# Nanobody design against a Clostridium acyl carrier protein

Target, the acyl carrier protein from Clostridium: MNGGNNMNELEKKYREVLAERLEIDATEIDMKKSFPYDYDIDSLDTVGIMMQLEREFTITLDKENVEKIANVEDLYNLLVNTIDANSSQEA

Starting nanobody, numbered sequentially along the chain: EVQLVESGGGLVQPGGSLRLSCAASGRDFRIDATGWFRQAPGKGRELVASIRWSGGRTYYPDSVEGRFTISRDNAKRMVYLQMNSLRAEDTAVYYCAATAVDSSGHWSLYWGQGTQVTVSS

In silico complex, binder last:
Amino acid sequence: MNGGNNMNELEKKYREVLAERLEIDATEIDMKKSFPYDYDIDSLDTVGIMMQLEREFTITLDKENVEKIANVEDLYNLLVNTIDANSSQEA
Amino acid sequence: EVQLVESGGGLVQPGGSLRLSCAASGRDFRIDATGWFRQAPGKGRELVASIRWSGGRTYYPDSVEGRFTISRDNAKRMVYLQMNSLRAEDTAVYYCAATAVDSSGHWSLYWGQGTQVTVSS
Repeated sequence: MNGGNNMNELEKKYREVLAERLEIDATEIDMKKSFPYDYDIDSLDTVGIMMQLEREFTITLDKENVEKIANVEDLYNLLVNTIDANSSQEA
Repeated sequence: EVQLVESGGGLVQPGGSLRLSCAASGRDFRIDATGWFRQAPGKGRELVASIRWSGGRTYYPDSVEGRFTISRDNAKRMVYLQMNSLRAEDTAVYYCAATAVDSSGHWSLYWGQGTQVTVSS
């Protein structure tokens, strides 16, 4: 079960959205790196990324959570949790 | 807390230029970043330019880079968007936006009313 790391489709799409904003290859994005400190992305840029994710995944993200997003993985987890919650409602 | 008022929208021919302005007002806040979003008919709102309040670093998506220029005057609390070489695909409602921290340390996102930009021959 855990013999290798396969990036799922959700993470691939997430990385593609970020890659466009960061202007680097999606595979070079480090999930542990900080938006403001490592990638020099301000809070409004983060809101913009969130809105792009909303379009990509047809979801609504709570933009008041931007303050709680410290790194790339935090936004990914918010995305995953939101999609999971919406799947329960849409089915 | 923060009030944002846009101006400068209108009708322009393809290849034309337009300059949008946004006045930020209010008290007991510290602006973190300002920028412009747009929303075309039937589409979601997307960021088209941002400028960090500290340091002045800017960002543009590929769709407008080289054609749009954001600038600011911190003393006047003004943000501007110069739009050149306009195309029909730039037709949208343009919104000024800001993120700011109030005196309690609470972060908030603020929007203006929007100003219509129509690029049509």

All structures and binding effects here come from computation rather than measurement.

## CDR3 and its neighbours

Q: What does H106R do to the starting nanobody?

A: By the model, it is about as likely to bind as before, so the start remains the working design. The binder's His106 only grazes the target's Glu64. Arginine might seem a natural partner for that acid, but Arg106 forms no lasting contact with the target.

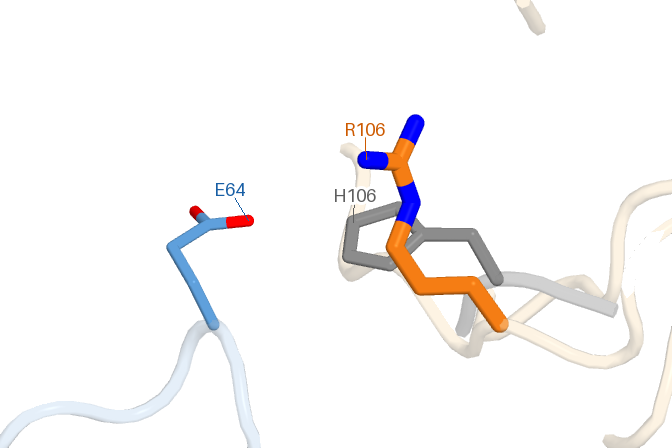
H106R near the target's Glu64, with the old side chain gray, the new one orange and target residues blue. The close-ups each come from a single predicted structure, whose polar contacts are dashed; the description keeps to bonds found in a majority of the models.

Q: How about L109V?

A: The predicted chance of binding hardly moves, and the mutation is not kept. The binder's Leu109 rests against the target's Val47 and Lys63, while the shorter valine keeps only Val47. The binder's Ser50 also shifts its hydrogen bond from target Asp45 to Asp42. A somewhat smaller hydrophobic side chain seems tolerable at 109.

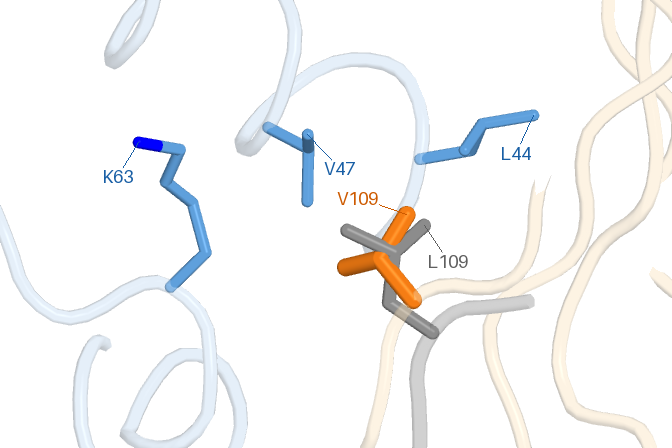
L109V with the target's Leu44, Val47 and Lys63.

Q: What happens with A33Q/W107R?

A: This variant is more likely to bind, by the model, and becomes the working design. In CDR1, Ala33 simply lies against the target's Asp42. Gln33 keeps that contact, reaches target Leu44 and hydrogen bonds to Asp45. In CDR3, Trp107 covers the target's Ser43, Val66 and Glu67, whereas Arg107 forms salt bridges with Asp42 and Glu67.

The binder's Asp32 and Thr99 lose their hydrogen bonds to target Ser43. Still, a hydrogen-bond donor and a positive charge both plausibly suit this acidic surface, though neither mutation can be credited alone.

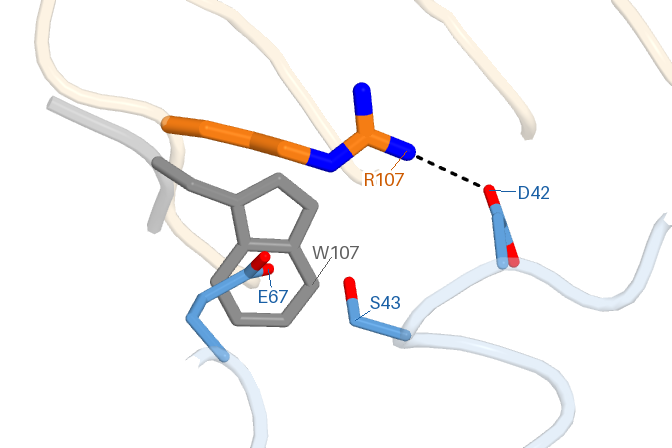
W107R with the target's Asp42, Ser43 and Glu67, the old binder overlaid on the new pose.

## CDR2, CDR1 and the acidic patch

Q: Round 4 brings R57N/R107G. How does it fare?

A: The model makes it far less likely to bind. The binder's Arg57 sits near the like-charged target Arg21 but forms a salt bridge with Asp40, which Asn57 merely brushes. Gly107 has no side chain to replace the bridges to target Asp42 and Glu67. Losing these charge pairs probably explains the drop, in unknown shares.

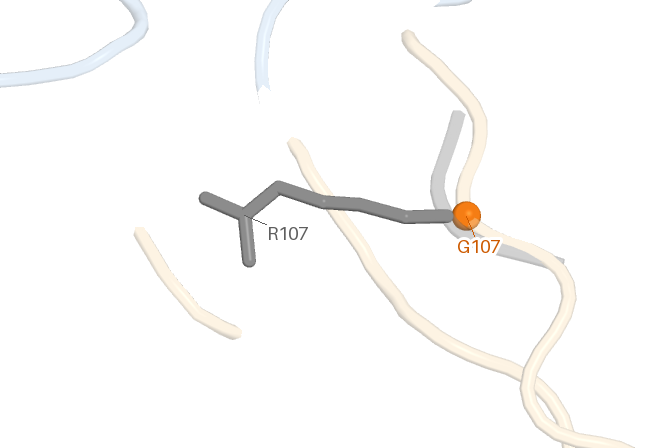
R107G, with the old binder overlaid on the new pose and no target residue near enough to draw.

Q: What is the effect of R52Y?

A: Binding becomes much less likely in the model. The binder's Arg52 holds the target's Asp40 through a salt bridge and a hydrogen bond to its backbone. Tyr52 gives these up and leans on target Asp42, while the binder's Asp62 ends up near the like-charged target Glu23. This single mutation suggests that a neutral ring is a poor substitute for positive charge here.

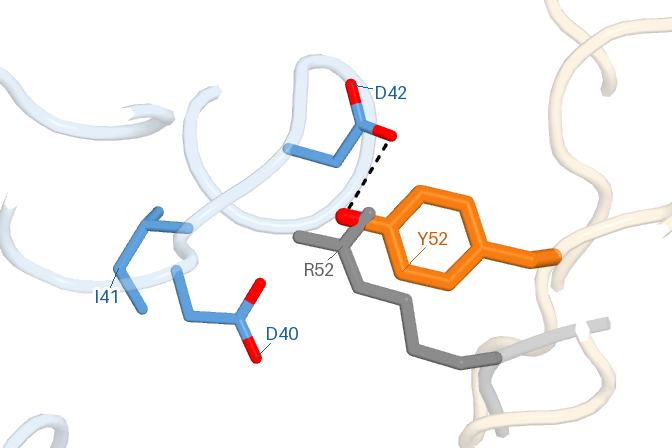
R52Y with the target's Asp40, Ile41 and Asp42.

Q: And Q33L/R57G?

A: This pair is far less likely to bind, by the model. No reliable binding arrangement emerges, so only the old contacts can guide us. Leucine cannot make the hydrogen bond from the binder's Gln33 to target Asp45, and glycine cannot replace Arg57's salt bridge to target Asp40. Either loss could matter.

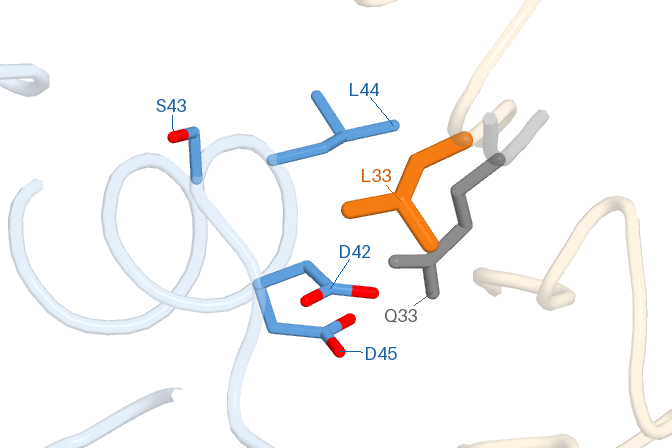
Q33L with the target's Asp42, Ser43, Leu44 and Asp45.

Q: Where does D32Y lead?

A: To a nanobody the model rates more likely to bind, which becomes the working design. The contacts do not explain why. Neither Asp32 nor Tyr32 holds steadily to the target, and the binder's Phe37 and Leu109 lose their packing against target Gly48 and Val47, respectively. Removing a negative charge near an acidic surface may help, but that is an inference.

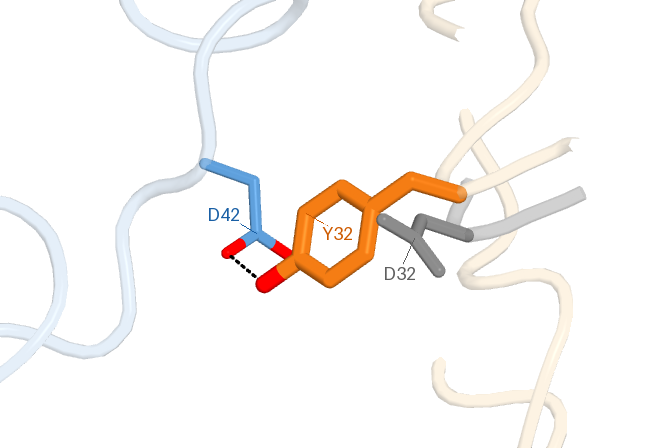
D32Y with the target's Asp42.

## Around the helix carrying Leu44 and Asp45

Q: What comes of Y59I/L109V?

A: The modelled likelihood of binding falls sharply. The binder's Tyr59 lies against the target's Arg21, an aromatic ring being a good partner for arginine, whereas Ile59 touches target Ile41 instead. Val109 settles on target Leu44, which Leu109 only skims, and the binder's Glu65 comes near the like-charged target Glu23. Since L109V alone made little difference earlier, suspicion falls on Y59I, although the background has changed.

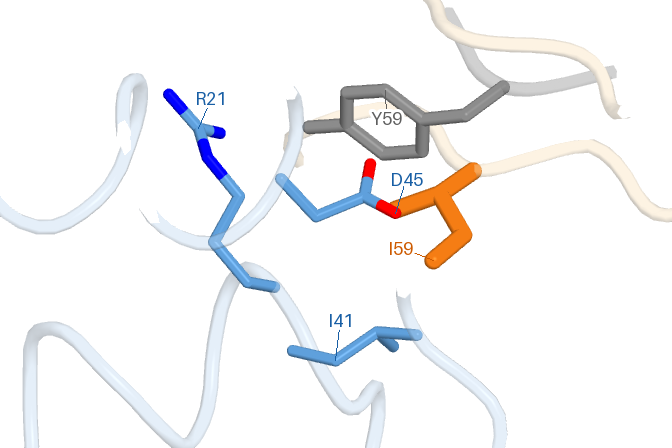
Y59I with the target's Arg21, Ile41 and Asp45.

Q: How does the model respond to S50W?

A: It finds the nanobody much less likely to bind, and cannot place it with confidence. The binder's Ser50 hydrogen bonds to the target's Asp45. Tryptophan removes that hydroxyl and adds a large ring system, probably more than this spot can hold.

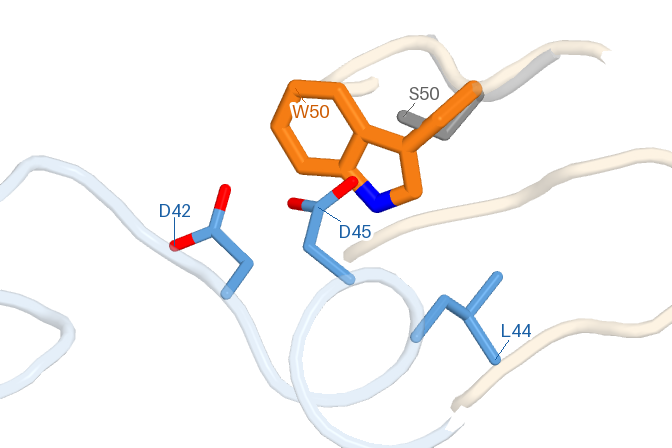
S50W with the target's Asp42, Leu44 and Asp45, the variant overlaid on the earlier pose.

Q: What about Y32P/L109S?

A: By the model, binding is far less likely. Pro32 just brushes the target's Asp42, and Ser109, like the leucine before it, only skims target Leu44. The binder's Thr99 loses its packing against Leu44 but gains a hydrogen bond to target Ser43, and its Arg52 and Arg107 gain polar contacts too. These shifts give no clear explanation. Proline may constrain CDR1, or serine may be too polar beside the hydrophobic helix face.

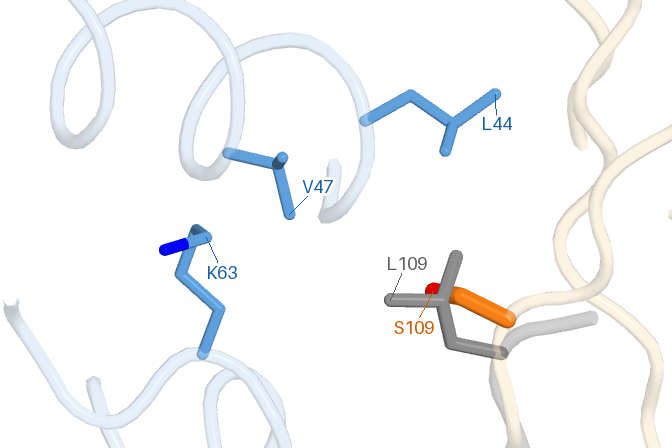
L109S with the target's Leu44, Val47 and Lys63.

Q: Round 11 tries S50A/L109D. What follows?

A: The variant is much less likely to bind, according to the model, which offers no trustworthy complex. Ala50 lacks the hydroxyl that bonded to the target's Asp45. Asp109 puts a negative charge where leucine lightly touched target Leu44, Val47 and Lys63, on an already acidic protein. Both are plausible liabilities.

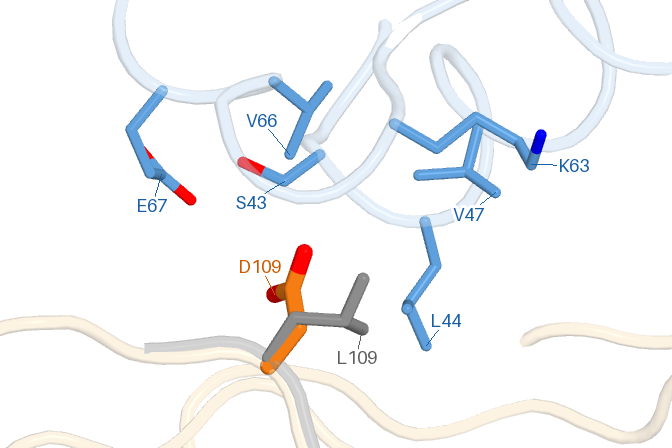
L109D with the target's Ser43, Leu44, Val47, Lys63, Val66 and Glu67, the variant overlaid on the earlier pose.

Q: What does Q33N/T34M change?

A: It leaves the nanobody far less likely to bind in the model. The binder's Gln33 hydrogen bonds to the target's Asp45 and to the backbone of Leu44. Asn33, one carbon shorter, engages only target Asp42. Met34 grazes Leu44 just as Thr34 does, while the binder's Ala97 and Thr99 lose their hold on that leucine. Glutamine's reach may matter, though methionine could also be disturbing the fit.

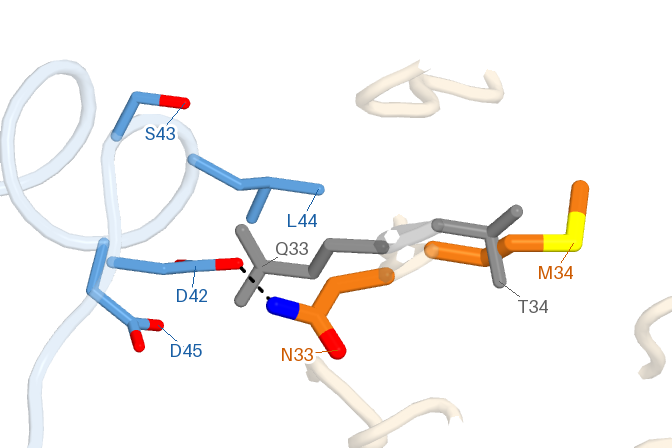
Q33N/T34M with the target's Asp42, Ser43, Leu44 and Asp45.

Q: How does T34L/S50H turn out?

A: Predicted binding is much less likely. Leu34 stays at the fringe of the target's Leu44. His50 keeps serine's hydrogen bond to target Asp45 and presses against both Leu44 and Asp45. However, the binder's Gln33 loses its own bond to Asp45, and Ala97 comes off Leu44. The larger histidine may crowd its neighbours, although T34L cannot be ruled out.

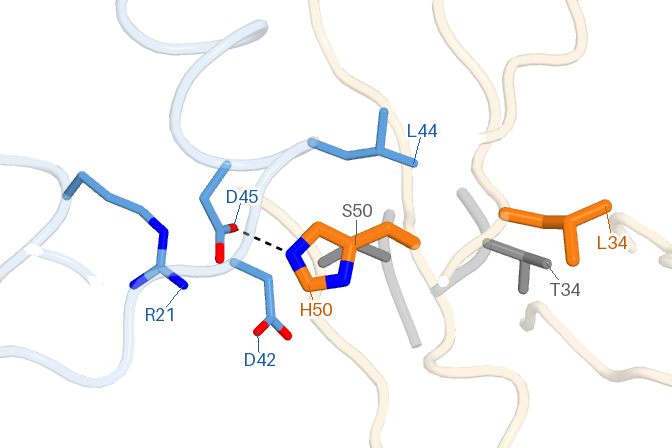
T34L/S50H with the target's Arg21, Asp42, Leu44 and Asp45.

## CDR1 alongside binder position 59

Q: What is the result of Q33F/Y59D?

A: A design far less likely to bind, by the model, with no dependable placement on the target. Phe33 cannot supply glutamine's hydrogen bonds to the target's Leu44 and Asp45. Asp59 could in principle pair with target Arg21, but it removes the ring that lay there and brings negative charge near Asp45.

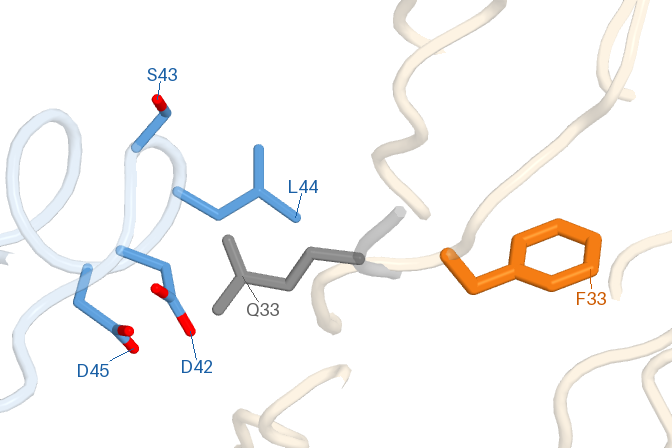
Q33F with the target's Asp42, Ser43, Leu44 and Asp45, the variant overlaid on the earlier pose.

Q: And Y32F/Y59N?

A: The model rates this one much less likely to bind. Phe32, like Tyr32, has no persistent contact with the target. Asn59 trades tyrosine's contact with target Arg21 for a hydrogen bond to Asp45. That trade is the more visible suspect, but the missing hydroxyl at binder position 32 may contribute.

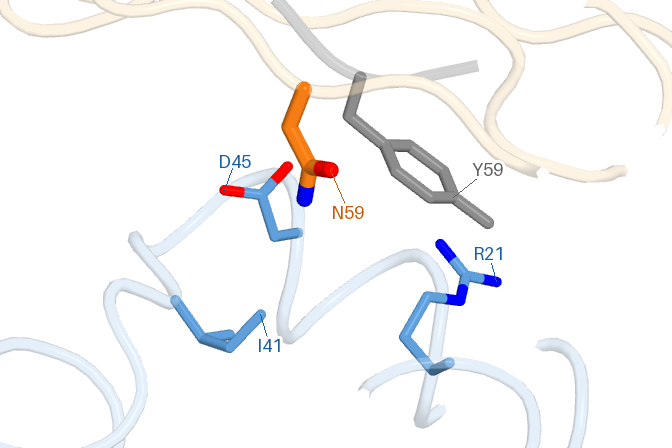
Y59N with the target's Arg21, Ile41 and Asp45.

Q: What happens with Q33Y/Y59Q?

A: The computed chance of binding drops steeply, and the docking is too uncertain to read new contacts from. Tyr33 can donate a hydrogen bond, but its rigid ring probably cannot mimic glutamine's fit against the target's Leu44 and Asp45. Gln59 also gives up the aromatic surface facing target Arg21.

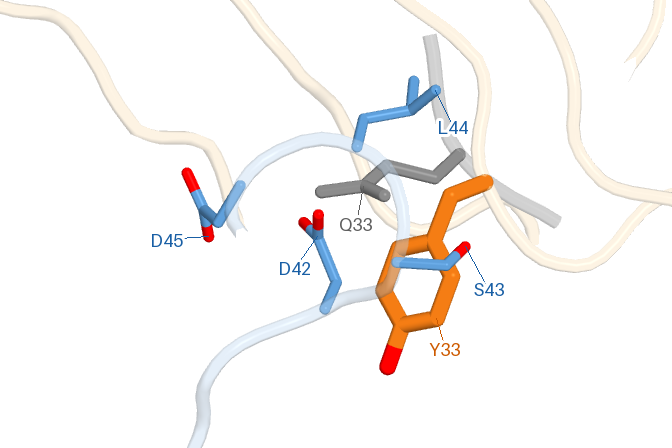
Q33Y with the target's Asp42, Ser43, Leu44 and Asp45.

## Within the CDR3 loop

Q: What does V101Y/H106R do?

A: The nanobody is more likely to bind, by the model, and both mutations join the working design. Neither position makes steady contact with the target, before or after. Elsewhere, the binder's Gln33 and Thr99 gain hydrogen bonds to target Ser43, and Thr99 also nestles against it. The pair may act indirectly, through loop shape or overall charge. H106R alone changed little in round 1, but on a different background, so Tyr101 cannot simply take the credit.

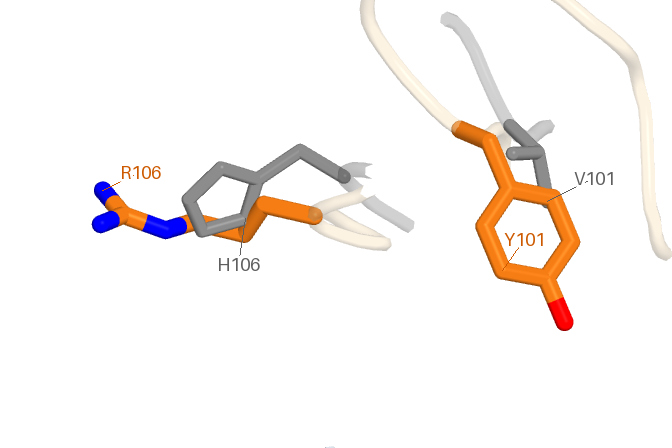
V101Y/H106R, with no target residue near enough to draw.

## The whole interface

The best design overall carries D32Y/A33Q/V101Y/H106R/W107R. By the model, it is far more likely to bind than the start, and its interface is predicted with confidence.

Its sequence: EVQLVESGGGLVQPGGSLRLSCAASGRDFRIYQTGWFRQAPGKGRELVASIRWSGGRTYYPDSVEGRFTISRDNAKRMVYLQMNSLRAEDTAVYYCAATAYDSSGRRSLYWGQGTQVTVSS

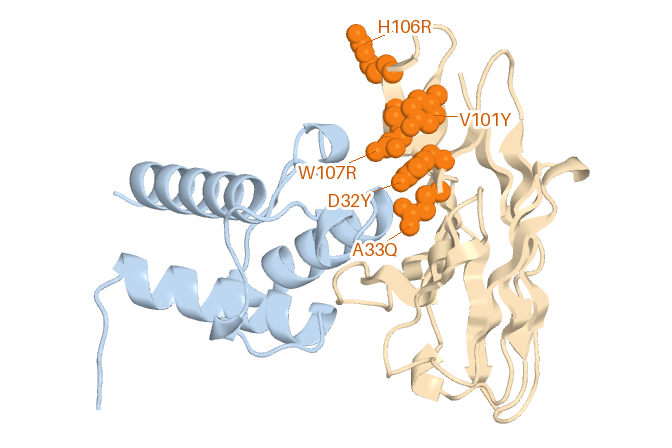
The whole complex, with the target pale blue, the binder pale orange and side chains that differ from the start as orange spheres.

## What this target wants from a binder

The predictions favor positive charge facing the target's acids. In the best design, the binder's Arg57 pairs with target Asp40, Arg52 now with Asp42, and Arg107 with Glu67. The evidence is clearest for Arg52, which was changed on its own.

At the centre, they favor well-fitted hydrogen bonding: the binder's Gln33 to target Ser43, Asp45 and the Leu44 backbone, a small Ser50 to Asp45, and Thr99 to Ser43. Tyrosine is preferred to aspartate at binder position 32, where it now bonds to target Asp42. The binder's Tyr59 stays against target Arg21, and Tyr101 with Arg106 appears to help indirectly.

The target's Leu44, Val47 and Met51 call for hydrophobic cover, supplied by the binder's Phe37, Ala97 and Trp111. Binder position 109 accepted leucine or valine in the starting design.

The predictions argue against bulk at binder position 50 and against giving up the interface arginines. Replacing Gln33, Thr34 or Tyr59, or making 109 polar, also fared badly, though always alongside another mutation.